# Fitting a nanobody to a LuxR family regulator

How can one small binder satisfy a surface that is oily in one place and acidic right beside it? This site on a LuxR family transcriptional regulator from Pseudomonadota poses that problem. Its aromatic and aliphatic side chains invite burial, while its carboxylates need either water or polar partners.

The target sequence is: MKSDSAIFSFIENFPTSASLKTADTGKYIANNIHNSIQFGIKNPKDLEGLTIQDVKFNQKDWGIRYAQLIQDLDRSARENKSHVMGRHQFLDDCGEAQVEEMIKFPILGSRGNILGIVTYRNDITRTLPPIEIYRLNRGFYGASESINRVLIYFGIEKYFFAPLTDAQIQFFC

The starting nanobody is: QLQLVESGGGLVQAGGSMRLSCAASRNIDDLRMGWHRQAPGKQRELVAKIKYDRTKYADSVKGRFTISRDNTKNTVYLQMNSLKVEDTAVYYCAARGYFGPSAYWGQGTQVTVSS

Modelled complex:
Amino acid sequence: MKSDSAIFSFIENFPTSASLKTADTGKYIANNIHNSIQFGIKNPKDLEGLTIQDVKFNQKDWGIRYAQLIQDLDRSARENKSHVMGRHQFLDDCGEAQVEEMIKFPILGSRGNILGIVTYRNDITRTLPPIEIYRLNRGFYGASESINRVLIYFGIEKYFFAPLTDAQIQFFC
Amino acid sequence: QLQLVESGGGLVQAGGSMRLSCAASRNIDDLRMGWHRQAPGKQRELVAKIKYDRTKYADSVKGRFTISRDNTKNTVYLQMNSLKVEDTAVYYCAARGYFGPSAYWGQGTQVTVSS
């Protein structure tokens, strides 16, 4: 595809994280600044020809498992010729738990052959109710720390002298 | 490419106020933005960060500094009140990633707090 084709312009100008990959090997064909910046890559062109396994993650062991999950989702979209949706939890550079939603869909040719896989990414953490923020933190922290992090996240830690129970967290939802 | 340009730094007396601005060359609505600072002989440290309406601050500046954004101007602000001599540093605007280090930095603006 030429760099000025409609799909390349769409990816480049998309307002959130977007990329296009080869269907067979998961190599980046194109991505935008929103996508590359999430991986600490300044120029989107530096990701072209690479795969998710070539990305250097802040947390190495998590990054290996994440890259495998991404490749599994790419394969699912390719083999089923249909969209897939995934959610992925991670710690940011400050140790704050986040969740991203990812949608992958194949680009099909007129014969139903796969031309490539488009991916969108969106941070959905702010849409979660307190009980889900607690559960998100329990993926990374113990129960007491997770409760404190929920209180801090919602800005209510100053109203409590002891950790909230799961029932109390649901009440504040 | 994203370009970040800081402005608003300078000399201010302790107890005073100052507002820093970071103008971005394109839409930043979906990006994590932050202010960092580096004092002489120290490592660069995060001061404040913002994504959408969520903000976080270093303990040393909580209650004194406020980060905000104006998406119509693609600009991030750092309002600094009750300035102390230890706030003296070069302040940098950054566009921050989740999975890797920050990819884009401004050139920095000097803030000097005199006693």
């Amino acid at each position: 595809m030429k760099s000025d084709s409609a799909i390349f312009s769409f990816i480049e100008n998309f307002p959130t994280s977007a990329s296009l990959k080869t269907a067979d090997t998961g190599k980046y064909i194109a991505n935008n600044i929103h996508n590359s910046i999430q991986f600490g890559i300044k120029n989107p062109k530096d990701l072209e020809g690479l795969t998710i396994q070539d990305v250097k993650f802040n947390q190495k062991d998590w990054g290996i498992r994440y890259a495998q999950l991404i490749q599994d989702l790419d394969r699912s979209a390719r083999e089923n010729k249909s969209h897939v949706m995934g959610r992925h939890q991670f710690l940011d550079d400050c140790g704050e738990a986040q969740v991203e939603e990812m949608i992958k869909f194949p680009i099909l040719g007129s014969r139903g052959n796969i031309l490539g896989i488009v991916t969108y990414r969106n941070d959905i953490t702010r849409t979660l109710p307190p009980i889900e923020i607690y559960r998100l933190n329990r993926g990374f922290y113990g129960a007491s720390e997770s409760i404190n992090r929920v209180l801090i996240y919602f800005g209510i830690e100053k109203y409590f002298f002891a950790p909230l129970t799961d029932a109390q967290i649901q009440f504040f939802c | 490419q994203l370009q970040l340009v800081e402005s608003g730094g300078g000399l201010v007396q302790a107890g005073g106020s100052m507002r820093l601005s970071c103008a971005a060359s394109r839409n930043i609505d979906d990006l994590r933005m932050g202010w960092h600072r580096q004092a002489p002989g120290k490592q660069r440290e995060l001061v404040a960060k913002i994504k959408y309406d969520r903000t976080k601050y270093a303990d040393s500046v909580k209650g004194r500094f406020t980060i905000s954004r104006d998406n119509t101007k693609n600009t991030v602000y750092l309002q600094m009140n009750s300035l102390k001599v230890e706030d003296t540093a070069v302040y940098y605007c950054a566009a921050r990633g989740y999975f890797g280090p920050s990819a884009y930095w401004g050139q920095g603006t000097q803030v000097t707090v005199s006693s």

Numbering runs sequentially along each chain, not by an antibody scheme. All structures and binding outcomes here are computed predictions, with nothing measured in the lab.

The nanobody uses all three binding loops. CDR3 reaches the target's Phe39, Phe57, Trp62 and Phe90. CDR1 meets the helix carrying His34 and Ile37, along with the acidic pair Asp92 and Asp93. CDR2 faces Glu96, Asp123, Arg126 and Tyr153. Each variant is made from, and compared with, the best design so far.

## CDR2 and the charged flank

The binder's Tyr52 rests against the target's Arg126. What happens when Y52D offers that arginine a negative charge?

Result: Predicted affinity falls sharply, and no reliable pose emerges. Opposite charges need suitable geometry to pair, and the short aspartate may give up the ring's packing without replacing it.

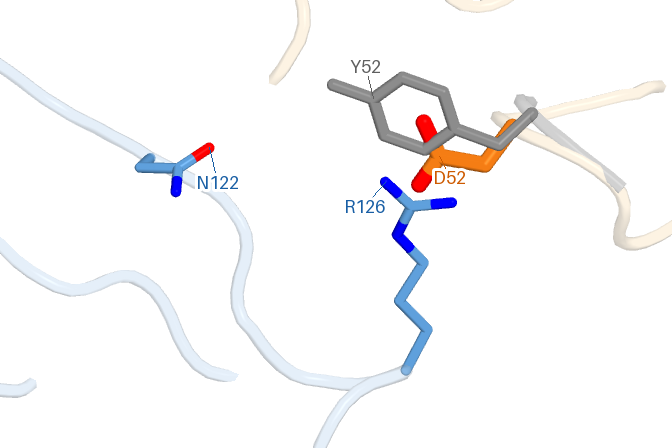
Y52D overlaid on the earlier pose, with the old side chain in gray, the new one in orange, and target residues Asn122 and Arg126 in blue. The close-ups each come from a single predicted structure, whose polar contacts are dashed; the text goes by what most predictions agree on, which may be fewer bonds.

The binder's Arg54 lies against the target's Tyr153 and hydrogen bonds to its backbone. How does a branched hydrocarbon, R54I, fare there?

Result: It is a far poorer predicted binder, with no dependable placement. Isoleucine's side chain cannot donate a hydrogen bond, which may be the cost.

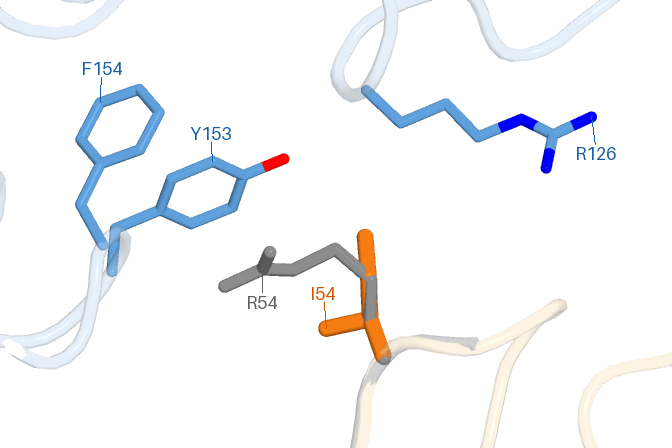
R54I overlaid on the earlier pose, near target residues Arg126, Tyr153 and Phe154.

What if R54W puts a broad aromatic ring where that arginine meets the target's Tyr153?

Result: This variant underperforms heavily in silico, and its pose is uncertain. Tryptophan has a hydrogen bond donor but holds it rigidly. Together, the two substitutions suggest a need for arginine's flexible reach or its charge.

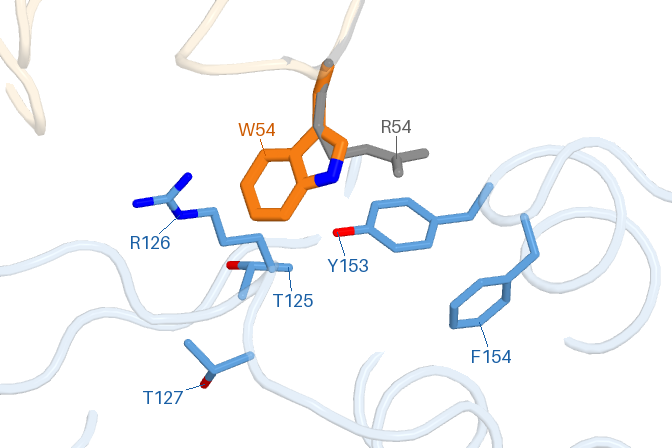
R54W overlaid on the earlier pose, among target residues Thr125, Arg126, Thr127, Tyr153 and Phe154.

The binder's Lys49 forms a salt bridge with the target's Glu96. What does K49M, similar in length but uncharged, do?

Result: Predicted affinity rises, and K49M is carried forward. Met49 makes no consistent target contact, binder Arg26 leaves target Ile33, and binder Tyr98 loses its hydrogen bond to target Asp123. These losses do not explain the gain. One possibility is that removing a charge eases repulsion in a loop rich in lysine and arginine.

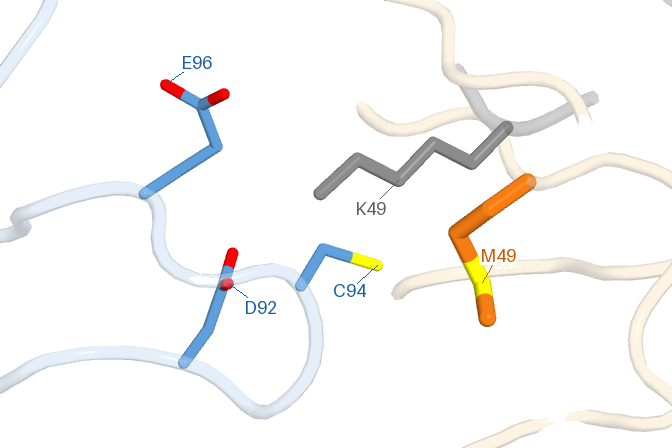
K49M beside target residues Asp92, Cys94 and Glu96.

With Met49 in place, the binder's Lys56 leans on the target's Cys94. How does a short, neutral amide, K56N, compare?

Result: Predicted affinity drops steeply, leaving no trustworthy pose. Lysine's length or charge probably matters beside this acidic stretch.

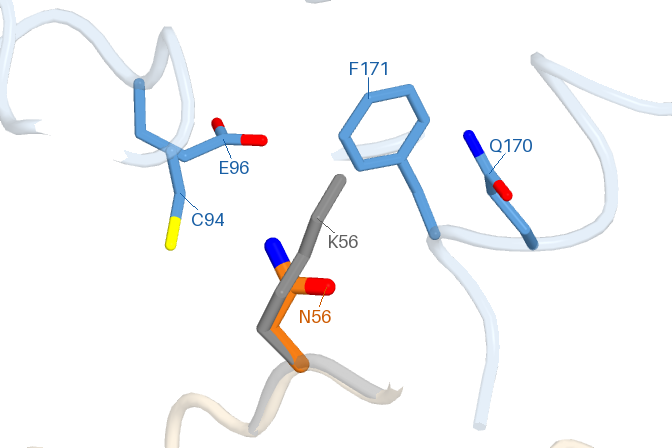
K56N overlaid on the earlier pose, with target residues Cys94, Glu96, Gln170 and Phe171.

## Around the target's aspartate pair

The binder's Tyr98 sits against the target's Phe90, Asp92 and Gln98, and its backbone hydrogen bonds to Gln38. What follows from a smaller ring, Y98H?

Result: The variant is a much poorer predicted binder. His98 keeps those contacts, adding packing against target Gln38 and a backbone hydrogen bond with Asp93. The pose shifts, however, and binder Arg54 changes how it bonds to target Tyr153. Tyrosine's bulk may help seat the whole nanobody.

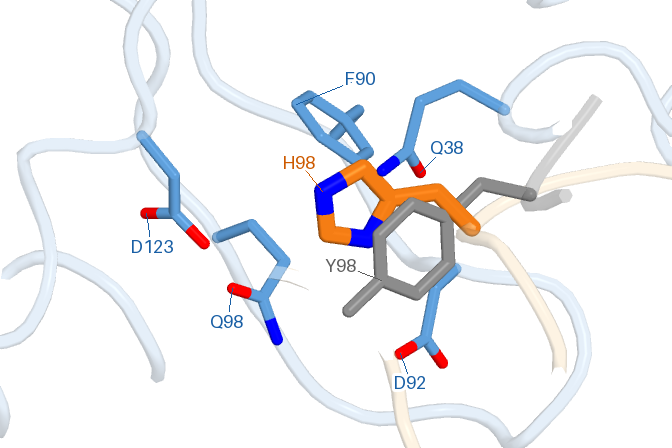
Y98H among target residues Gln38, Phe90, Asp92, Gln98 and Asp123.

The binder's Arg32 makes a salt bridge to the target's Asp93. Does it matter if R32K delivers the charge on a lysine?

Result: Predicted affinity falls. Lys32 pairs with both Asp92 and Asp93 of the target, and binder Tyr98 regains its hydrogen bond to target Asp123, so the contacts leave the decline unexplained.

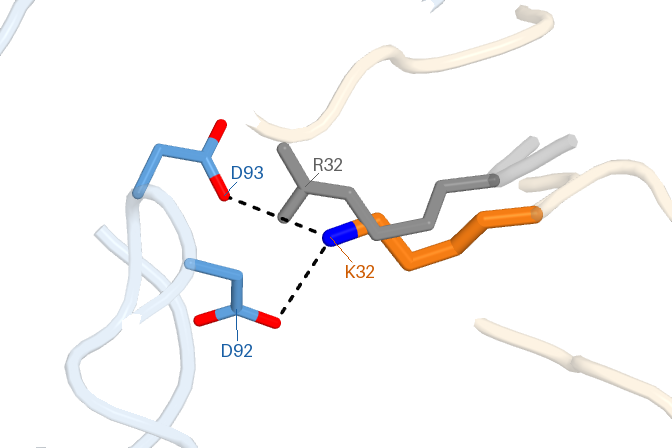
R32K facing target residues Asp92 and Asp93.

The binder's Arg96 also pairs with the target's Asp93. How does the same exchange, R96K, play out here?

Result: It underperforms by a wide margin in silico. The salt bridge survives, and the binder even gains packing on target Ile33, His34 and Ile37. Arginine's flat guanidinium group may offer a bonding geometry that lysine's amine cannot match.

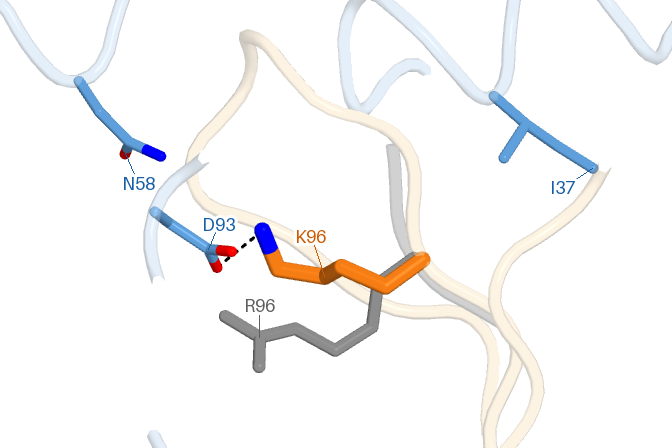
R96K with target residues Ile37, Asn58 and Asp93.

## The rim and the aromatic contacts

The binder's Pro101 only brushes the target's Phe39, Lys56 and Asn58. What happens when P101G removes its ring?

Result: The variant is a poorer predicted binder. Gly101 grazes target Gly40 and Asn58, while its neighbor Gly100 loses backbone hydrogen bonds to target Gln38 and Asn58. Proline restricts backbone rotation, so it probably holds CDR3 in the shape those bonds require.

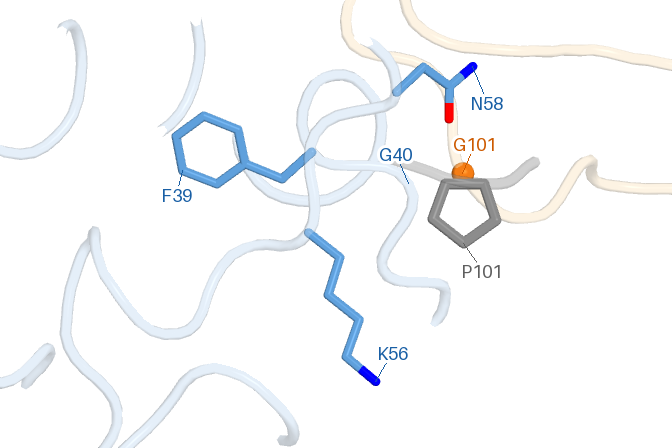
P101G near target residues Phe39, Gly40, Lys56 and Asn58.

The binder's Asp29, in CDR1, has no lasting contact with the target. What does one extra methylene group, D29E, change?

Result: Predicted affinity falls a long way. Glu29 also lacks a steady partner, and adjacent Asp30 leaves target Thr16, while binder Tyr98 gains contacts. The interface offers no clear cause, though aspartate might help shape CDR1.

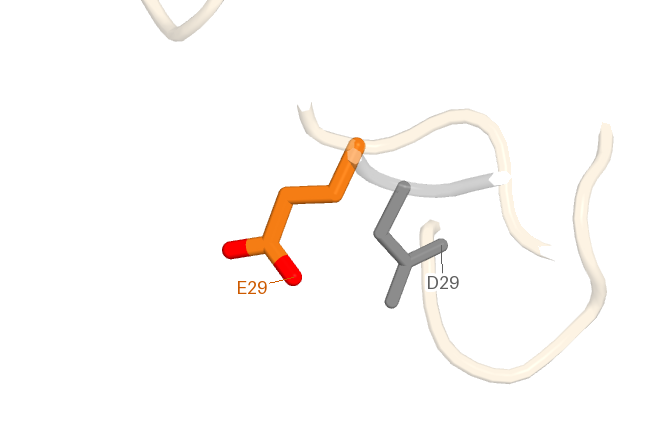
D29E, with no target residue close enough to draw.

The binder's Phe99 nestles among the target's Gln38, Phe39, Phe57, Trp62 and Phe90, bonding backbone to backbone with Gln38 and Asn58. How does the flexible hydrophobic chain of F99M do there?

Result: It underperforms in silico. Met99 keeps the backbone bonds and aromatic neighbors and reaches target Tyr66, but no longer packs against Gln38. Binder Tyr104 also leaves target Ile33. A flat, rigid ring likely fills this aromatic pocket better.

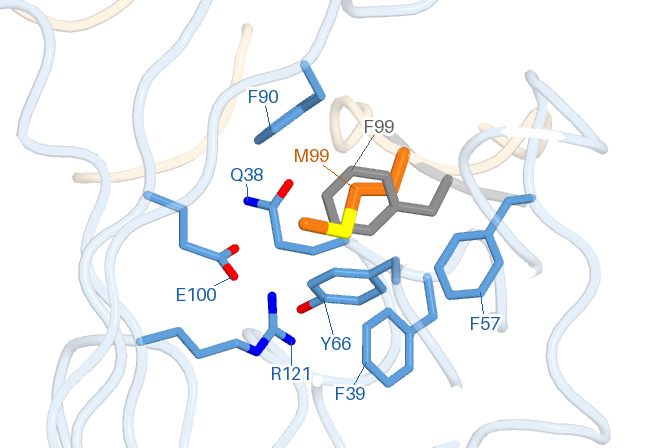
F99M among target residues including Gln38, Phe39, Phe57, Tyr66 and Phe90.

The binder's Tyr52 lays its ring against the target's Arg126. What if Y52F removes only the hydroxyl?

Result: Predicted affinity plunges, and the complex cannot be modelled with confidence. Since neither aspartate nor phenylalanine substitutes, the position seems to need both the ring and its polar tip, although no hydrogen bond from that tip to the target is evident.

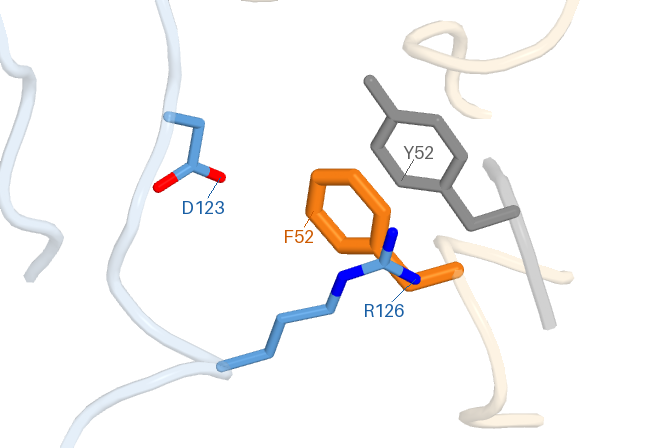
Y52F beside target residues Asp123 and Arg126.

## CDR1 and CDR3 around the target's helix

The binder's Asn27 makes glancing contact with the target's His34. How does a longer amide, N27Q, perform?

Result: This is a far poorer predicted binder. Gln27 still only skims His34. Packing is both gained and lost elsewhere, and binder Arg54 loses its hydrogen bond to the backbone of target Tyr153, so the cost may be indirect.

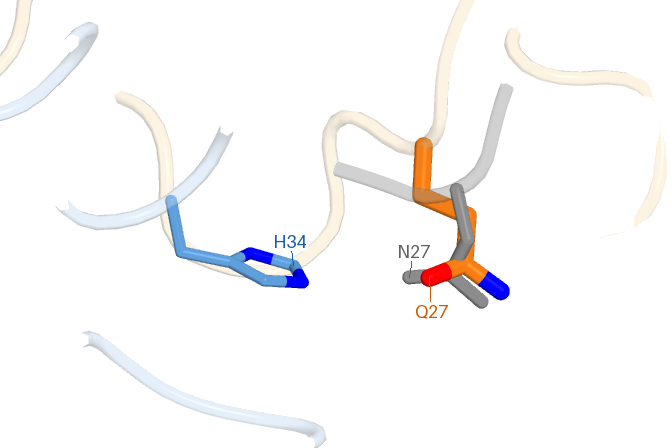
N27Q next to target residue His34.

What about N27Y, which brings an aromatic ring to that same light contact with the target's His34?

Result: The variant underperforms severely in silico, with no credible pose. Both replacements are larger than asparagine, suggesting that this part of CDR1 prefers a compact residue.

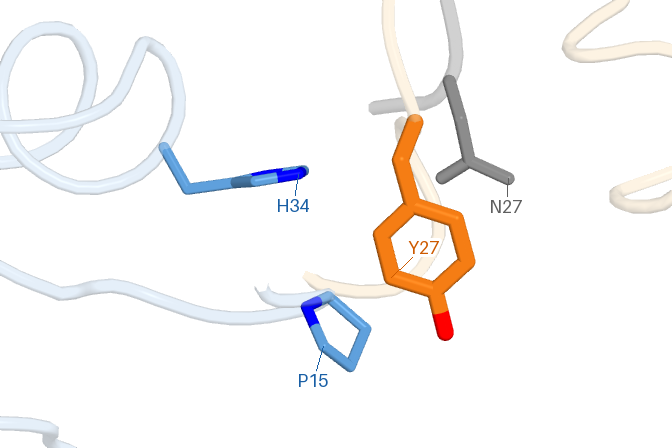
N27Y near target residues Pro15 and His34.

The binder's Gly97 lies just within reach of the target's Ile37 and Gln38. What does adding a large side chain, G97Y, do?

Result: Predicted affinity falls steeply, and the binder's placement becomes uncertain. There may be no room for a ring, or CDR3 may need backbone angles that glycine adopts most easily.

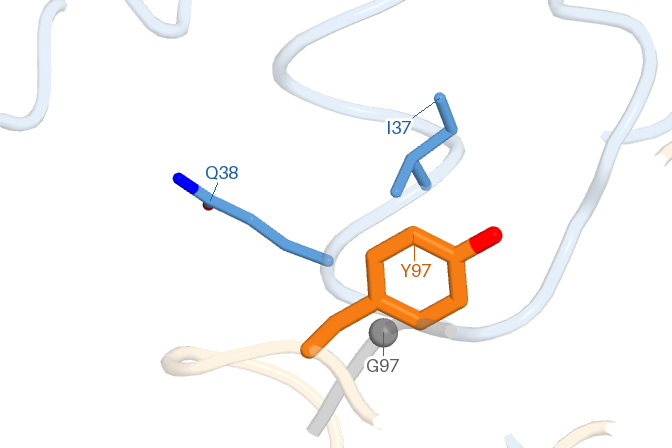
G97Y beside target residues Ile37 and Gln38.

The binder's Ser102, in CDR3, has no regular partner on the target. What comes of making it hydrophobic with S102L?

Result: The variant outperforms the best design so far in silico, and S102L is carried forward with K49M. Leu102 has no steady target contact either. Elsewhere, binder Arg26, Ala95 and Phe99 gain packing against target Ile33, Ile37 and Glu100, respectively, while binder Asp30 leaves target Thr16. Leucine may act indirectly, settling the loop into a closer fit.

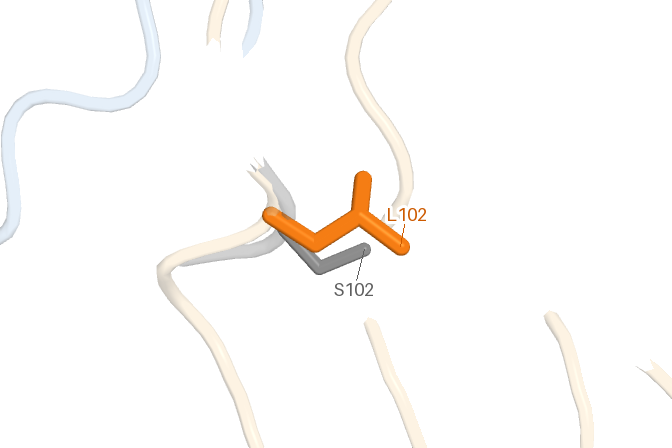
S102L, with no target residue near enough to show.

## The acidic stretch from Asp92 to Glu96

In the K49M/S102L design, the binder's Arg32 forms salt bridges with the target's Asp92 and Asp93. How does R32K behave in this setting?

Result: It is a much poorer predicted binder. Lys32 keeps the bridges, but binder Ala95, Tyr98 and Phe99 lose packing against target Ile37, Gln98 and Glu100, respectively. Lysine falls short in both backgrounds, which suggests that arginine's shape matters beyond its charge.

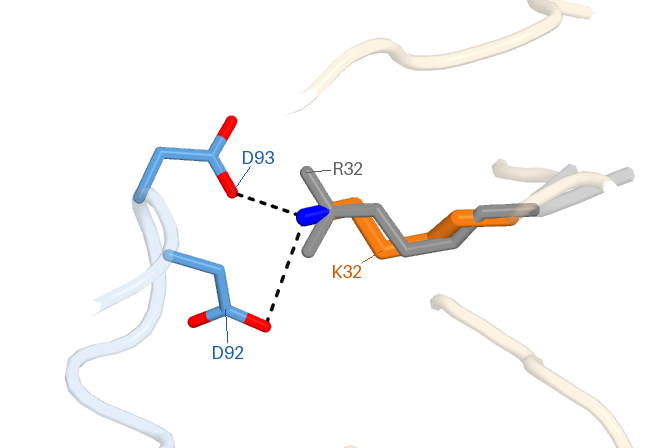
R32K alongside target residues Asp92 and Asp93.

The binder's Lys56 now lies along the target's Glu96 and forms a salt bridge with it. What does K56N do here?

Result: Predicted affinity falls sharply. Asn56 loses Glu96 and merely grazes target Ile152. The pose shifts, creating some hydrogen bonds but costing binder Leu31, Ala95 and Phe99 some packing. As before, a long, positive side chain appears to help position CDR2.

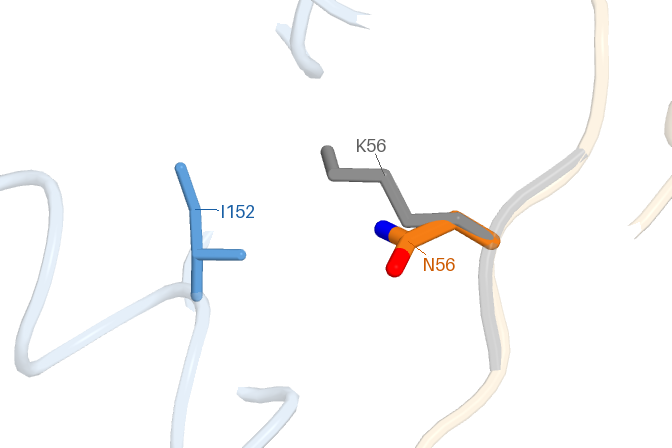
K56N near target residue Ile152, with the earlier binder overlaid on the new pose.

## The whole interface

The best design overall is K49M/S102L, a far better predicted binder than the starting nanobody, with a confidently modelled interface.

Its sequence is: QLQLVESGGGLVQAGGSMRLSCAASRNIDDLRMGWHRQAPGKQRELVAMIKYDRTKYADSVKGRFTISRDNTKNTVYLQMNSLKVEDTAVYYCAARGYFGPLAYWGQGTQVTVSS

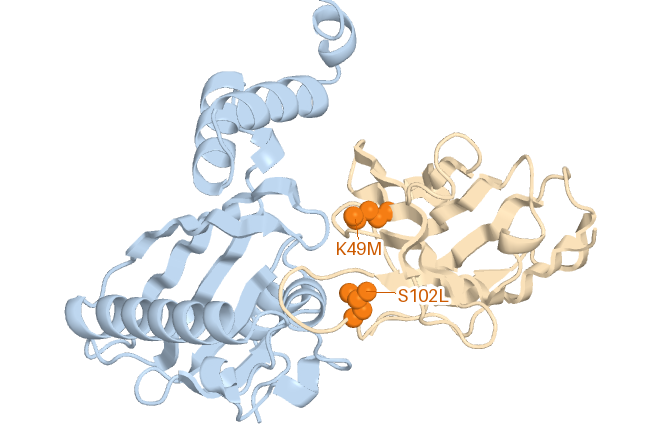
The final complex, with the target in pale blue, the binder in pale orange, and the K49M/S102L side chains as orange spheres.

The predictions favor an aromatic CDR3. The binder's Phe99 fills the target's aromatic pocket, Tyr98 lies over target Phe90 and Asp92, and the loop's backbone hydrogen bonds to target Gln38 and Asn58. Binder Leu31 and Tyr104 cover the helix around target Ile37, although no variant tests them.

For the acidic stretch, they favor long, positive side chains: arginine at binder positions 32 and 96, and lysine at 56. The untested Lys51 pairs with target Asp123. Nearby, the binder does best with Tyr52 against target Arg126, and Arg54 bonding to the backbone of target Tyr153.

Both predicted gains come from hydrophobic residues with little direct contact: Met49, which ends up against target Cys94, and Leu102. The predictions argue against enlarging the binder's Asn27, Asp29 or Gly97, loosening Pro101, trimming the tested aromatic side chains, or treating lysine as interchangeable with arginine. On this modelled surface, keeping a salt bridge is not enough to keep predicted affinity.